Researcher: This site on a HEAT repeat-containing protein mixes hydrophobic helix surfaces with charged side chains and an acidic loop. A nanobody has to cover the greasy parts without burying charges unpaired.

The target sequence is: MTTDPLDQLFELLDSLDSVDEAIDLADAVAASGDLALLPRLEAALDRFIGEGNFYAREMLGGVIASLGGTGTLPLLIRASAVDLGDDQDGLATEIVALVQSDPDESRALLEPLTKDADPVVAERAVWALRFLPGPPPHA

The starting nanobody is: QLQLVESGGGLVQAGGSMRLSCAASGSIDGKYMGWHRQAPGKQRELVAAIIRDLIVYDDSVKGRFTISRDNTKNTVYLQMNSLKVEDTAVYYCARDDYVGGELKEYWGQGTQVTVSS

Folding the sequences together gives this model.
């Protein structure tokens, strides 16, 4: 067993054999407050999405949102836009929680994404903006 | 195809209470379910939403309205207390799904809530 909690978490997510253990470890990573872990978490998220692992997307997206806060919105919007063949919420809970926690920063981050070249990313950004106070976003 | 049917609207005096229900034809467990409203001459606006464990409210209804769900009955509720004339609107139940990478929205037909002074 590695002593690196991220390596442990990624191994559990690769195997899909120990979901409860992965949840506990993900919670511990999120609670650590260690922002230095974000680049590795983001790289792992991209890898697991490329592999079609929607369980890992949901778990890592939650950790990233908790550690990195509102600044992670563009990453989470893009991660949510990839079709992995599941019918989960696609990180909607994490995205909405961030929008609610810091509406002004969220508006600034989401508005450019409404013009993204990927129409699914743009649609997701427009959807997320509906949770802000004030006038509805342009489509 | 998922269908959403709202009920419980009507006429109520300011300060009163009303409970709206939204019955879904399929499972709502773990899904985005929301209440929106549209007052005359205004755009439709979010009132409350529930996504797994997260509940959000528009600032104008915080402390007065409560969204809840019963997954065994596939029903979402909106309890509205301390109603004000400005709460008068058609209230819509909504569900958002992620299907094939696209966000798909389902809407009910709406139920009228009228708050008299």
């Amino acid at each position: 067993m590695t002593t690196d909690p991220l390596d442990q978490l990624f191994e559990l997510l690769d195997s899909l054999d120990s979901v409860d253990e992965a949840i506990d470890l993900a919670d511990a990573v999120a609670a650590s407050g260690d922002l230095a872990l974000l680049p590795r978490l983001e790289a792992a998220l991209d890898r697991f999405i490329g592999e079609g692992n929607f369980y890992a997307r949901e778990m890592l997206g939650g950790v990233i949102a908790s550690l990195g806060g509102t600044g992670t919105l563009p990453l989470l919007i893009r991660a949510s836009a990839v079709d992995l063949g599941d019918d989960q919420d696609g990180l909607a809970t994490e995205i909405v929680a961030l929008v609610q926690s810091d509406p002004d920063e969220s508006r600034a981050l989401l508005e450019p994404l409404t013009k993204d070249a990927d129409p699914v990313v743009a649609e997701r950004a427009v959807w997320a903006l509906r949770f802000l106070p004030g006038p509805p976003p342009h489509a | 195809q998922l269908q959403l049917v709202e009920s419980g609207g009507g006429l109520v005096q300011a300060g009163g209470s009303m409970r709206l229900s939204c019955a879904a034809s399929g499972s709502i467990d773990g899904k985005y379910m929301g209440w929106h409203r549209q007052a005359p001459g205004k755009q439709r606006e979010l009132v409350a939403a529930i996504i797994r464990d997260l509940i959000v409210y528009d600032d104008s209804v915080k402390g007065r309205f409560t969204i809840s769900r019963d997954n065994t009955k596939n029903t979402v509720y909106l309890q509205m207390n301390s109603l004000k004339v400005e709460d008068t609107a058609v209230y819509y139940c909504a569900r958002d799904d992620y299907v094939g990478g696209e966000l798909k929205e389902y809407w009910g037909q709406g139920t009228q809530v009228t708050v008299s002074s």

Modeller: Everything said here about structure and binding comes from computed predictions, not measurements. Each step modifies the parent, meaning the best design so far, and is compared with it.

Researcher: G101, in the binder's CDR3 loop, grazes target A81, D83 and V120. What does G101F do?

Modeller: Predicted affinity falls, so the parent stays. The phenylalanine cannot be placed reliably; its rigid ring may fit poorly here.

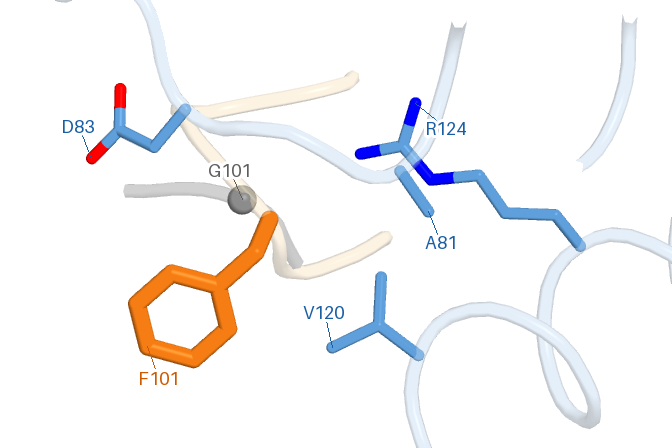
G101F near target A81, D83, V120 and R124, with the old side chain gray, the new one orange and target residues blue. Only one of the repeated predictions is pictured each time, with dashes for its possible hydrogen bonds; some don't hold up in repeat predictions, and the text doesn't count them.

Researcher: In CDR2, V56 rests against target Q100 and F131. How does V56L fare?

Modeller: It lowers predicted affinity, and valine is kept. Leucine's position is uncertain, but it may be too long for this spot.

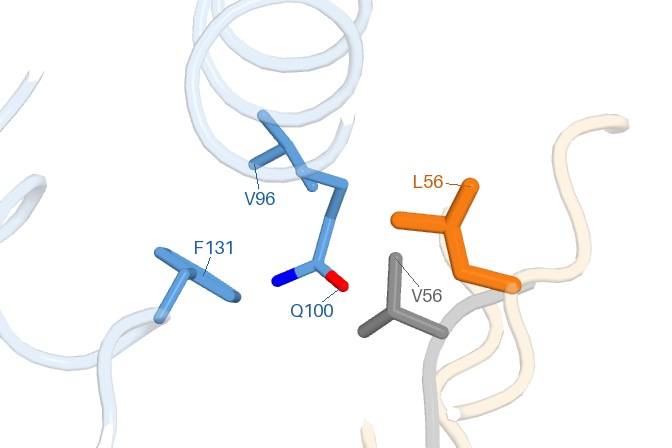
V56L beside target V96, Q100 and F131.

Researcher: E102 in CDR3 makes no consistent contact with the target. What about E102P?

Modeller: Predicted affinity rises sharply, making this the parent. Proline lies against target V120, and the backbones of binder G101 and L103 gain hydrogen bonds to target R124 and E123, respectively. Proline restricts the backbone, which probably holds the loop in a shape suited to these bonds.

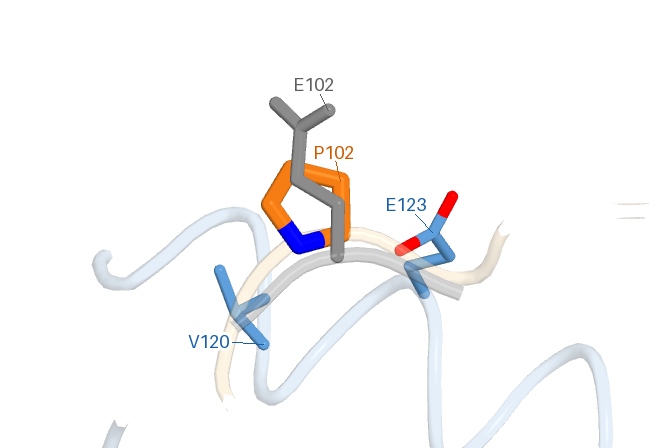
E102P beside target V120 and E123.

Researcher: CDR1's K31 hydrogen-bonds to the backbone of target D87, and CDR2's I51 meets target T93 and V96. What follows from K31R/I51M?

Modeller: Predicted affinity hardly moves, and neither replacement is kept. Methionine retains both contacts, while arginine only brushes target Q88. Their separate effects are unknown.

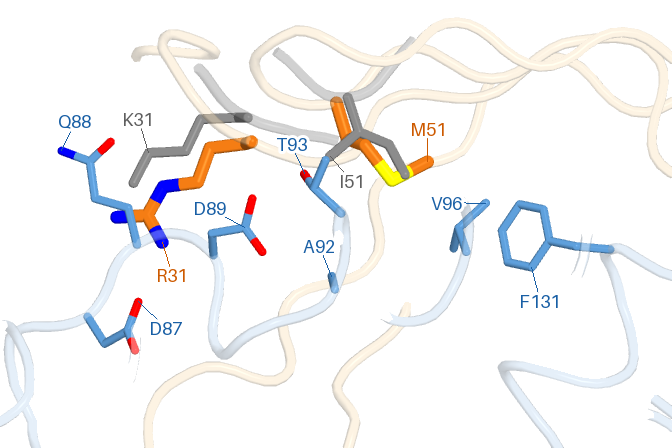
K31R/I51M with target D87, Q88, T93 and V96.

Researcher: Y98 in CDR3 sits against target D89, A92, R124 and W127. And Y98N?

Modeller: Predicted affinity is about the same, so the parent stands. Asparagine still touches target A92 and W127, and its backbone hydrogen-bonds to R124, perhaps offsetting the lost ring.

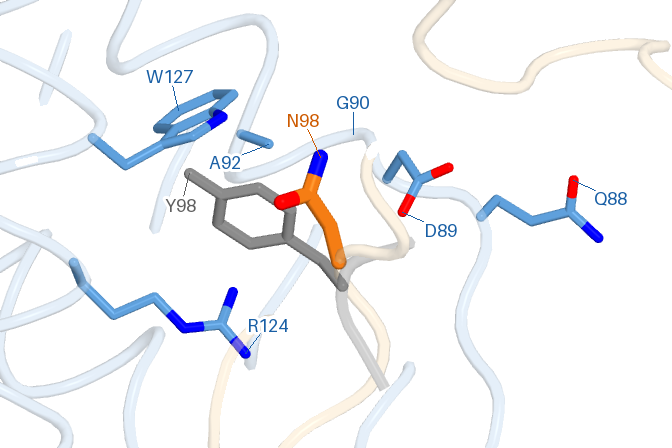
Y98N among target D89, A92, R124 and W127.

Researcher: CDR3's D96 hydrogen-bonds to target W127 and forms a salt bridge with R130. What happens with D96P?

Modeller: Predicted affinity falls steeply, and aspartate stays. No dependable placement emerges for proline, but its side chain can make neither interaction and may also distort the loop's base.

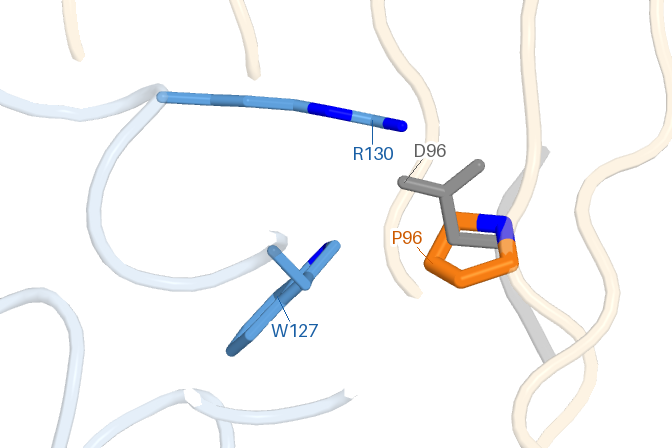
D96P beside target W127 and R130.

Researcher: G100 in CDR3 skims target S80 through L84, plus V120 and R124. What does G100R bring?

Modeller: A fall in predicted affinity, so it is dropped. Arginine forms a salt bridge with target D83 and touches G85, while target D89 loses contact with binder Y98 and gains it with R52. An exposed salt bridge may not repay that rearrangement.

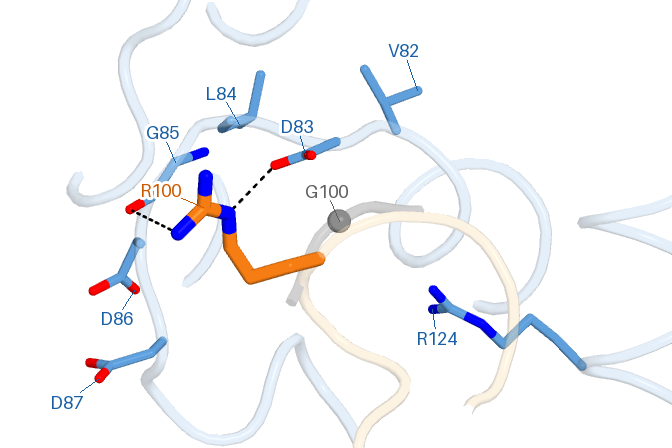
G100R near target D83, G85 and R124.

Researcher: In this parent, binder V56 contacts target Q100. How about V56Q?

Modeller: Predicted affinity falls a long way, and valine remains. Glutamine has no clear modelled position. Since leucine also loses ground, the site seems to prefer a short, beta-branched side chain, with polarity perhaps an extra cost.

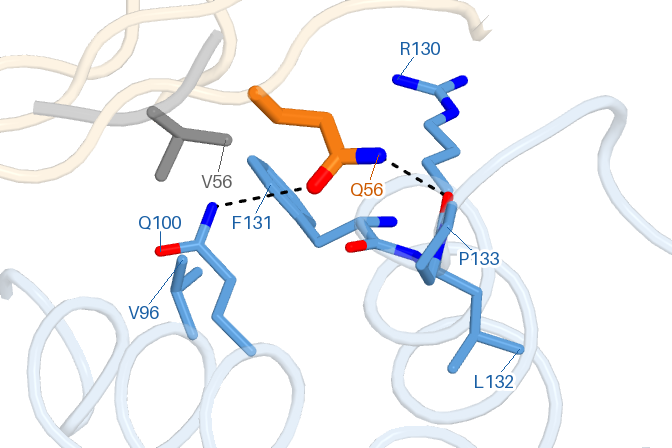
V56Q near target V96, Q100 and F131.

Researcher: CDR2's A49 just reaches target F131. What comes of A49Y?

Modeller: There is a large fall in predicted affinity, so alanine stays. Tyrosine presses against target F131, but binder Y32 leaves target W127 and F131 for A92 and the D89 backbone. Binder K31 also loses its bond to target D87. The added ring probably crowds out its neighbour.

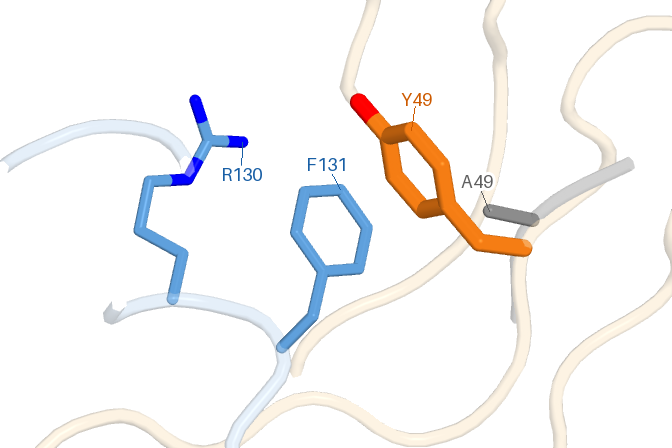
A49Y beside target R130 and F131.

Researcher: In CDR3, G100 lightly touches the target around D83, and E105 forms a salt bridge with target R130. What about G100A/E105Q?

Modeller: Predicted affinity holds roughly level, and the parent is unchanged. Alanine grazes target D83, and glutamine only brushes R130. That salt bridge looks dispensable, unless alanine compensates for its loss.

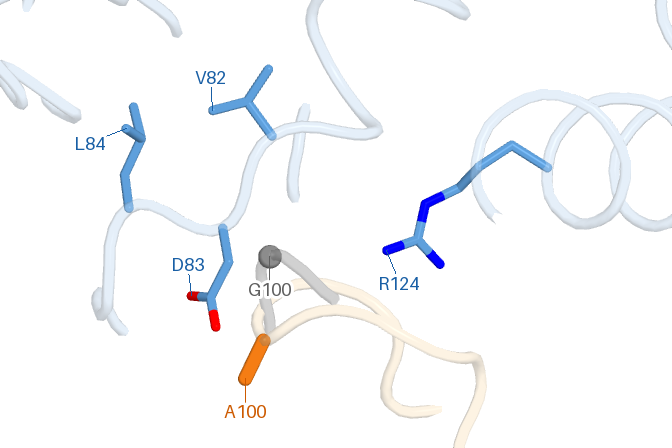
G100A near target V82, D83, L84 and R124.

Researcher: Y32 in CDR1 leans on target W127 and F131. How does Y32L compare?

Modeller: It leaves predicted affinity much the same and is not kept. Leucine covers both rings, while binder I51 trades target V96 for D89. Hydrophobic bulk may be enough here.

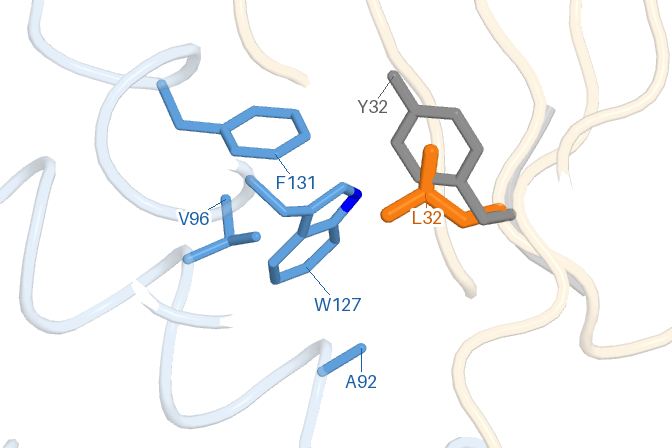
Y32L with target A92, V96, W127 and F131.

Researcher: Back in CDR3, Y98 contacts target D89, A92, R124 and W127, and V99 contacts target D86. What does Y98F/V99G do?

Modeller: Predicted affinity rises, and both replacements enter the parent. Phenylalanine keeps tyrosine's partners, glycine skims target R57 and V82 through Q88, and binder I51 gains target A92. Losing the hydroxyl may ease burial, or glycine may relax the turn; this step cannot separate the two.

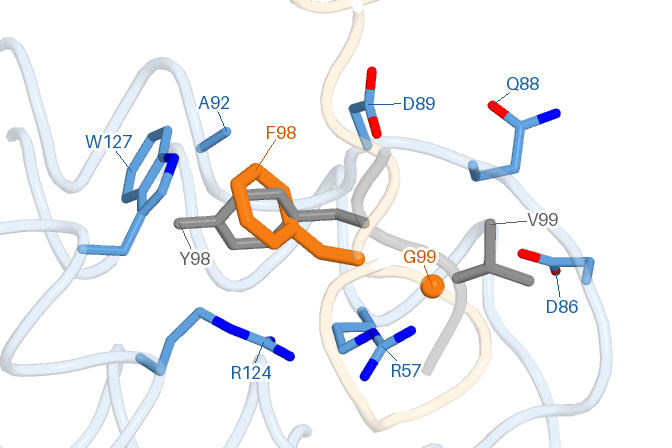
Y98F/V99G among target D86, D89, A92, R124 and W127.

Researcher: Binder G101 now hydrogen-bonds through its backbone to target R124. And G101L?

Modeller: It raises predicted affinity and is carried forward. Leucine nestles against target A81, V82, D83, V120 and R124. Binder F98 gains target S80 and I95, and binder G99 forms a backbone-to-backbone hydrogen bond with target D87. Leucine probably fills this space more comfortably than phenylalanine, although that replacement has a different parent.

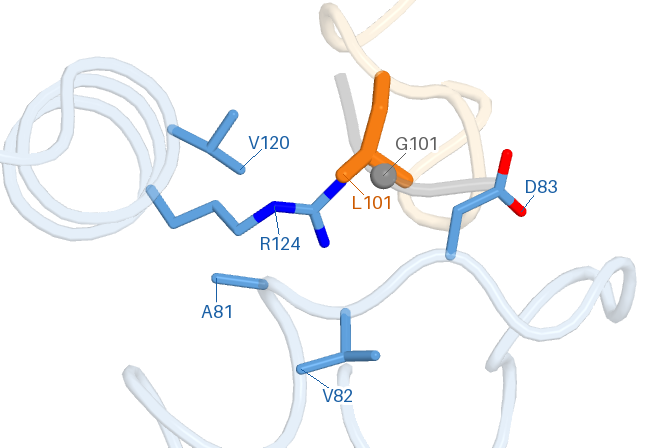
G101L among target A81, V82, D83, V120 and R124.

Researcher: Next door, the backbone of binder G100 now hydrogen-bonds to target R124. What happens with G100E?

Modeller: Predicted affinity rises, giving a new parent. The backbone bond persists, and binder L103 loses its packing against target E123. These contacts do not explain the gain.

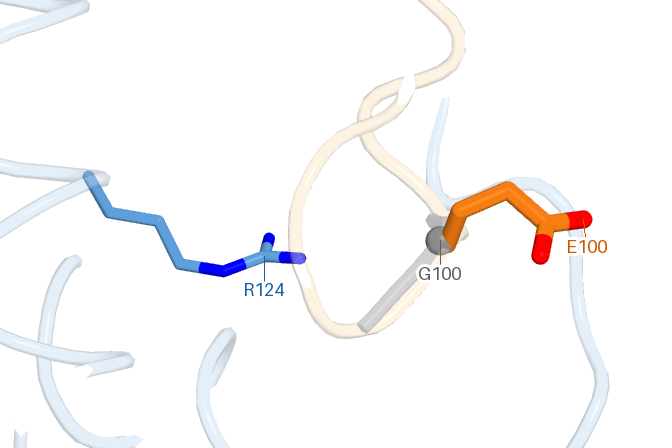
G100E beside target R124.

Researcher: R52 in CDR2 lies against target G90. How does R52Y fare?

Modeller: Predicted affinity falls sharply, so arginine stays. Tyrosine contacts target D89, and binder V56 gains target F131. Losing positive charge may be the cost: in the starting design, R52 forms salt bridges with target E58, D89 and E94.

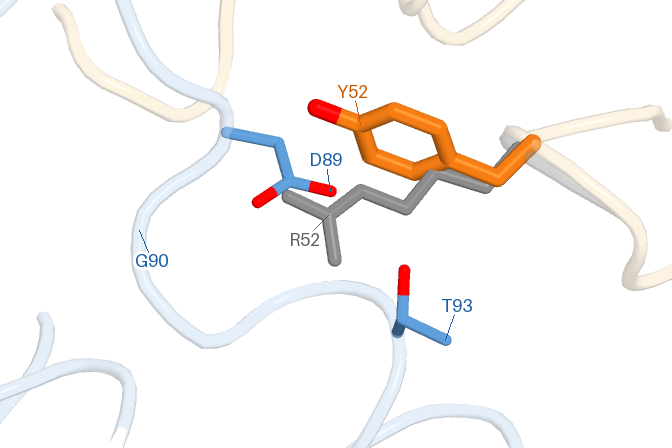
R52Y near target D89, G90 and T93.

Researcher: Which design ranks highest overall?

Modeller: The one carrying Y98F/V99G/E102P together with G100E/G101L. Its predicted affinity is far above the start's, and its interface is modelled with confidence.

Its sequence is: QLQLVESGGGLVQAGGSMRLSCAASGSIDGKYMGWHRQAPGKQRELVAAIIRDLIVYDDSVKGRFTISRDNTKNTVYLQMNSLKVEDTAVYYCARDDFGELPLKEYWGQGTQVTVSS

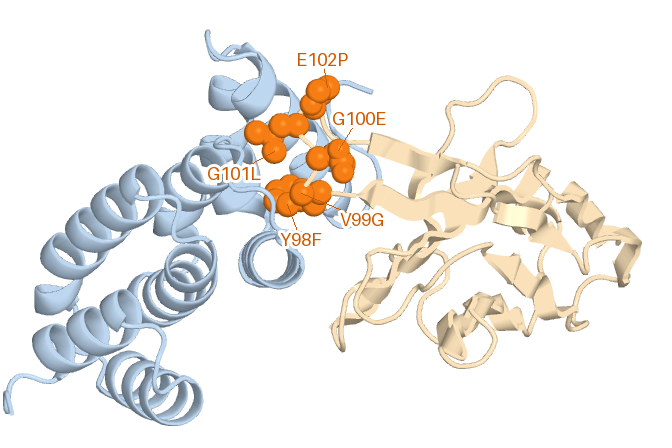
The whole final complex, with the target pale blue, the binder pale orange and side chains that differ from the start as orange spheres.

Researcher: So what does this target want from a binder?

Modeller: The predictions favor a CDR3 that combines hydrophobic packing with backbone hydrogen bonds. Binder F98, L101, P102 and L103 cover the target around A92, V120, R124 and W127, while the loop's backbone bonds to target D87, E123 and R124. Binder D96 anchors the loop to target W127 and R130, and position 100 favors glutamate for reasons that remain unclear.

Elsewhere in the binder, they favor tyrosine or leucine at 32 against target W127 and F131, compact valine at 56 and arginine at 52. Binder I51 and L54 cover the target helix around T93, framework L46 meets target F131, and binder K31 pairs with target D87 and D89. The predictions argue against proline at 96, tyrosine at 49 or 52, longer side chains at 56 and, in the parents tried, arginine at 100 or phenylalanine at 101.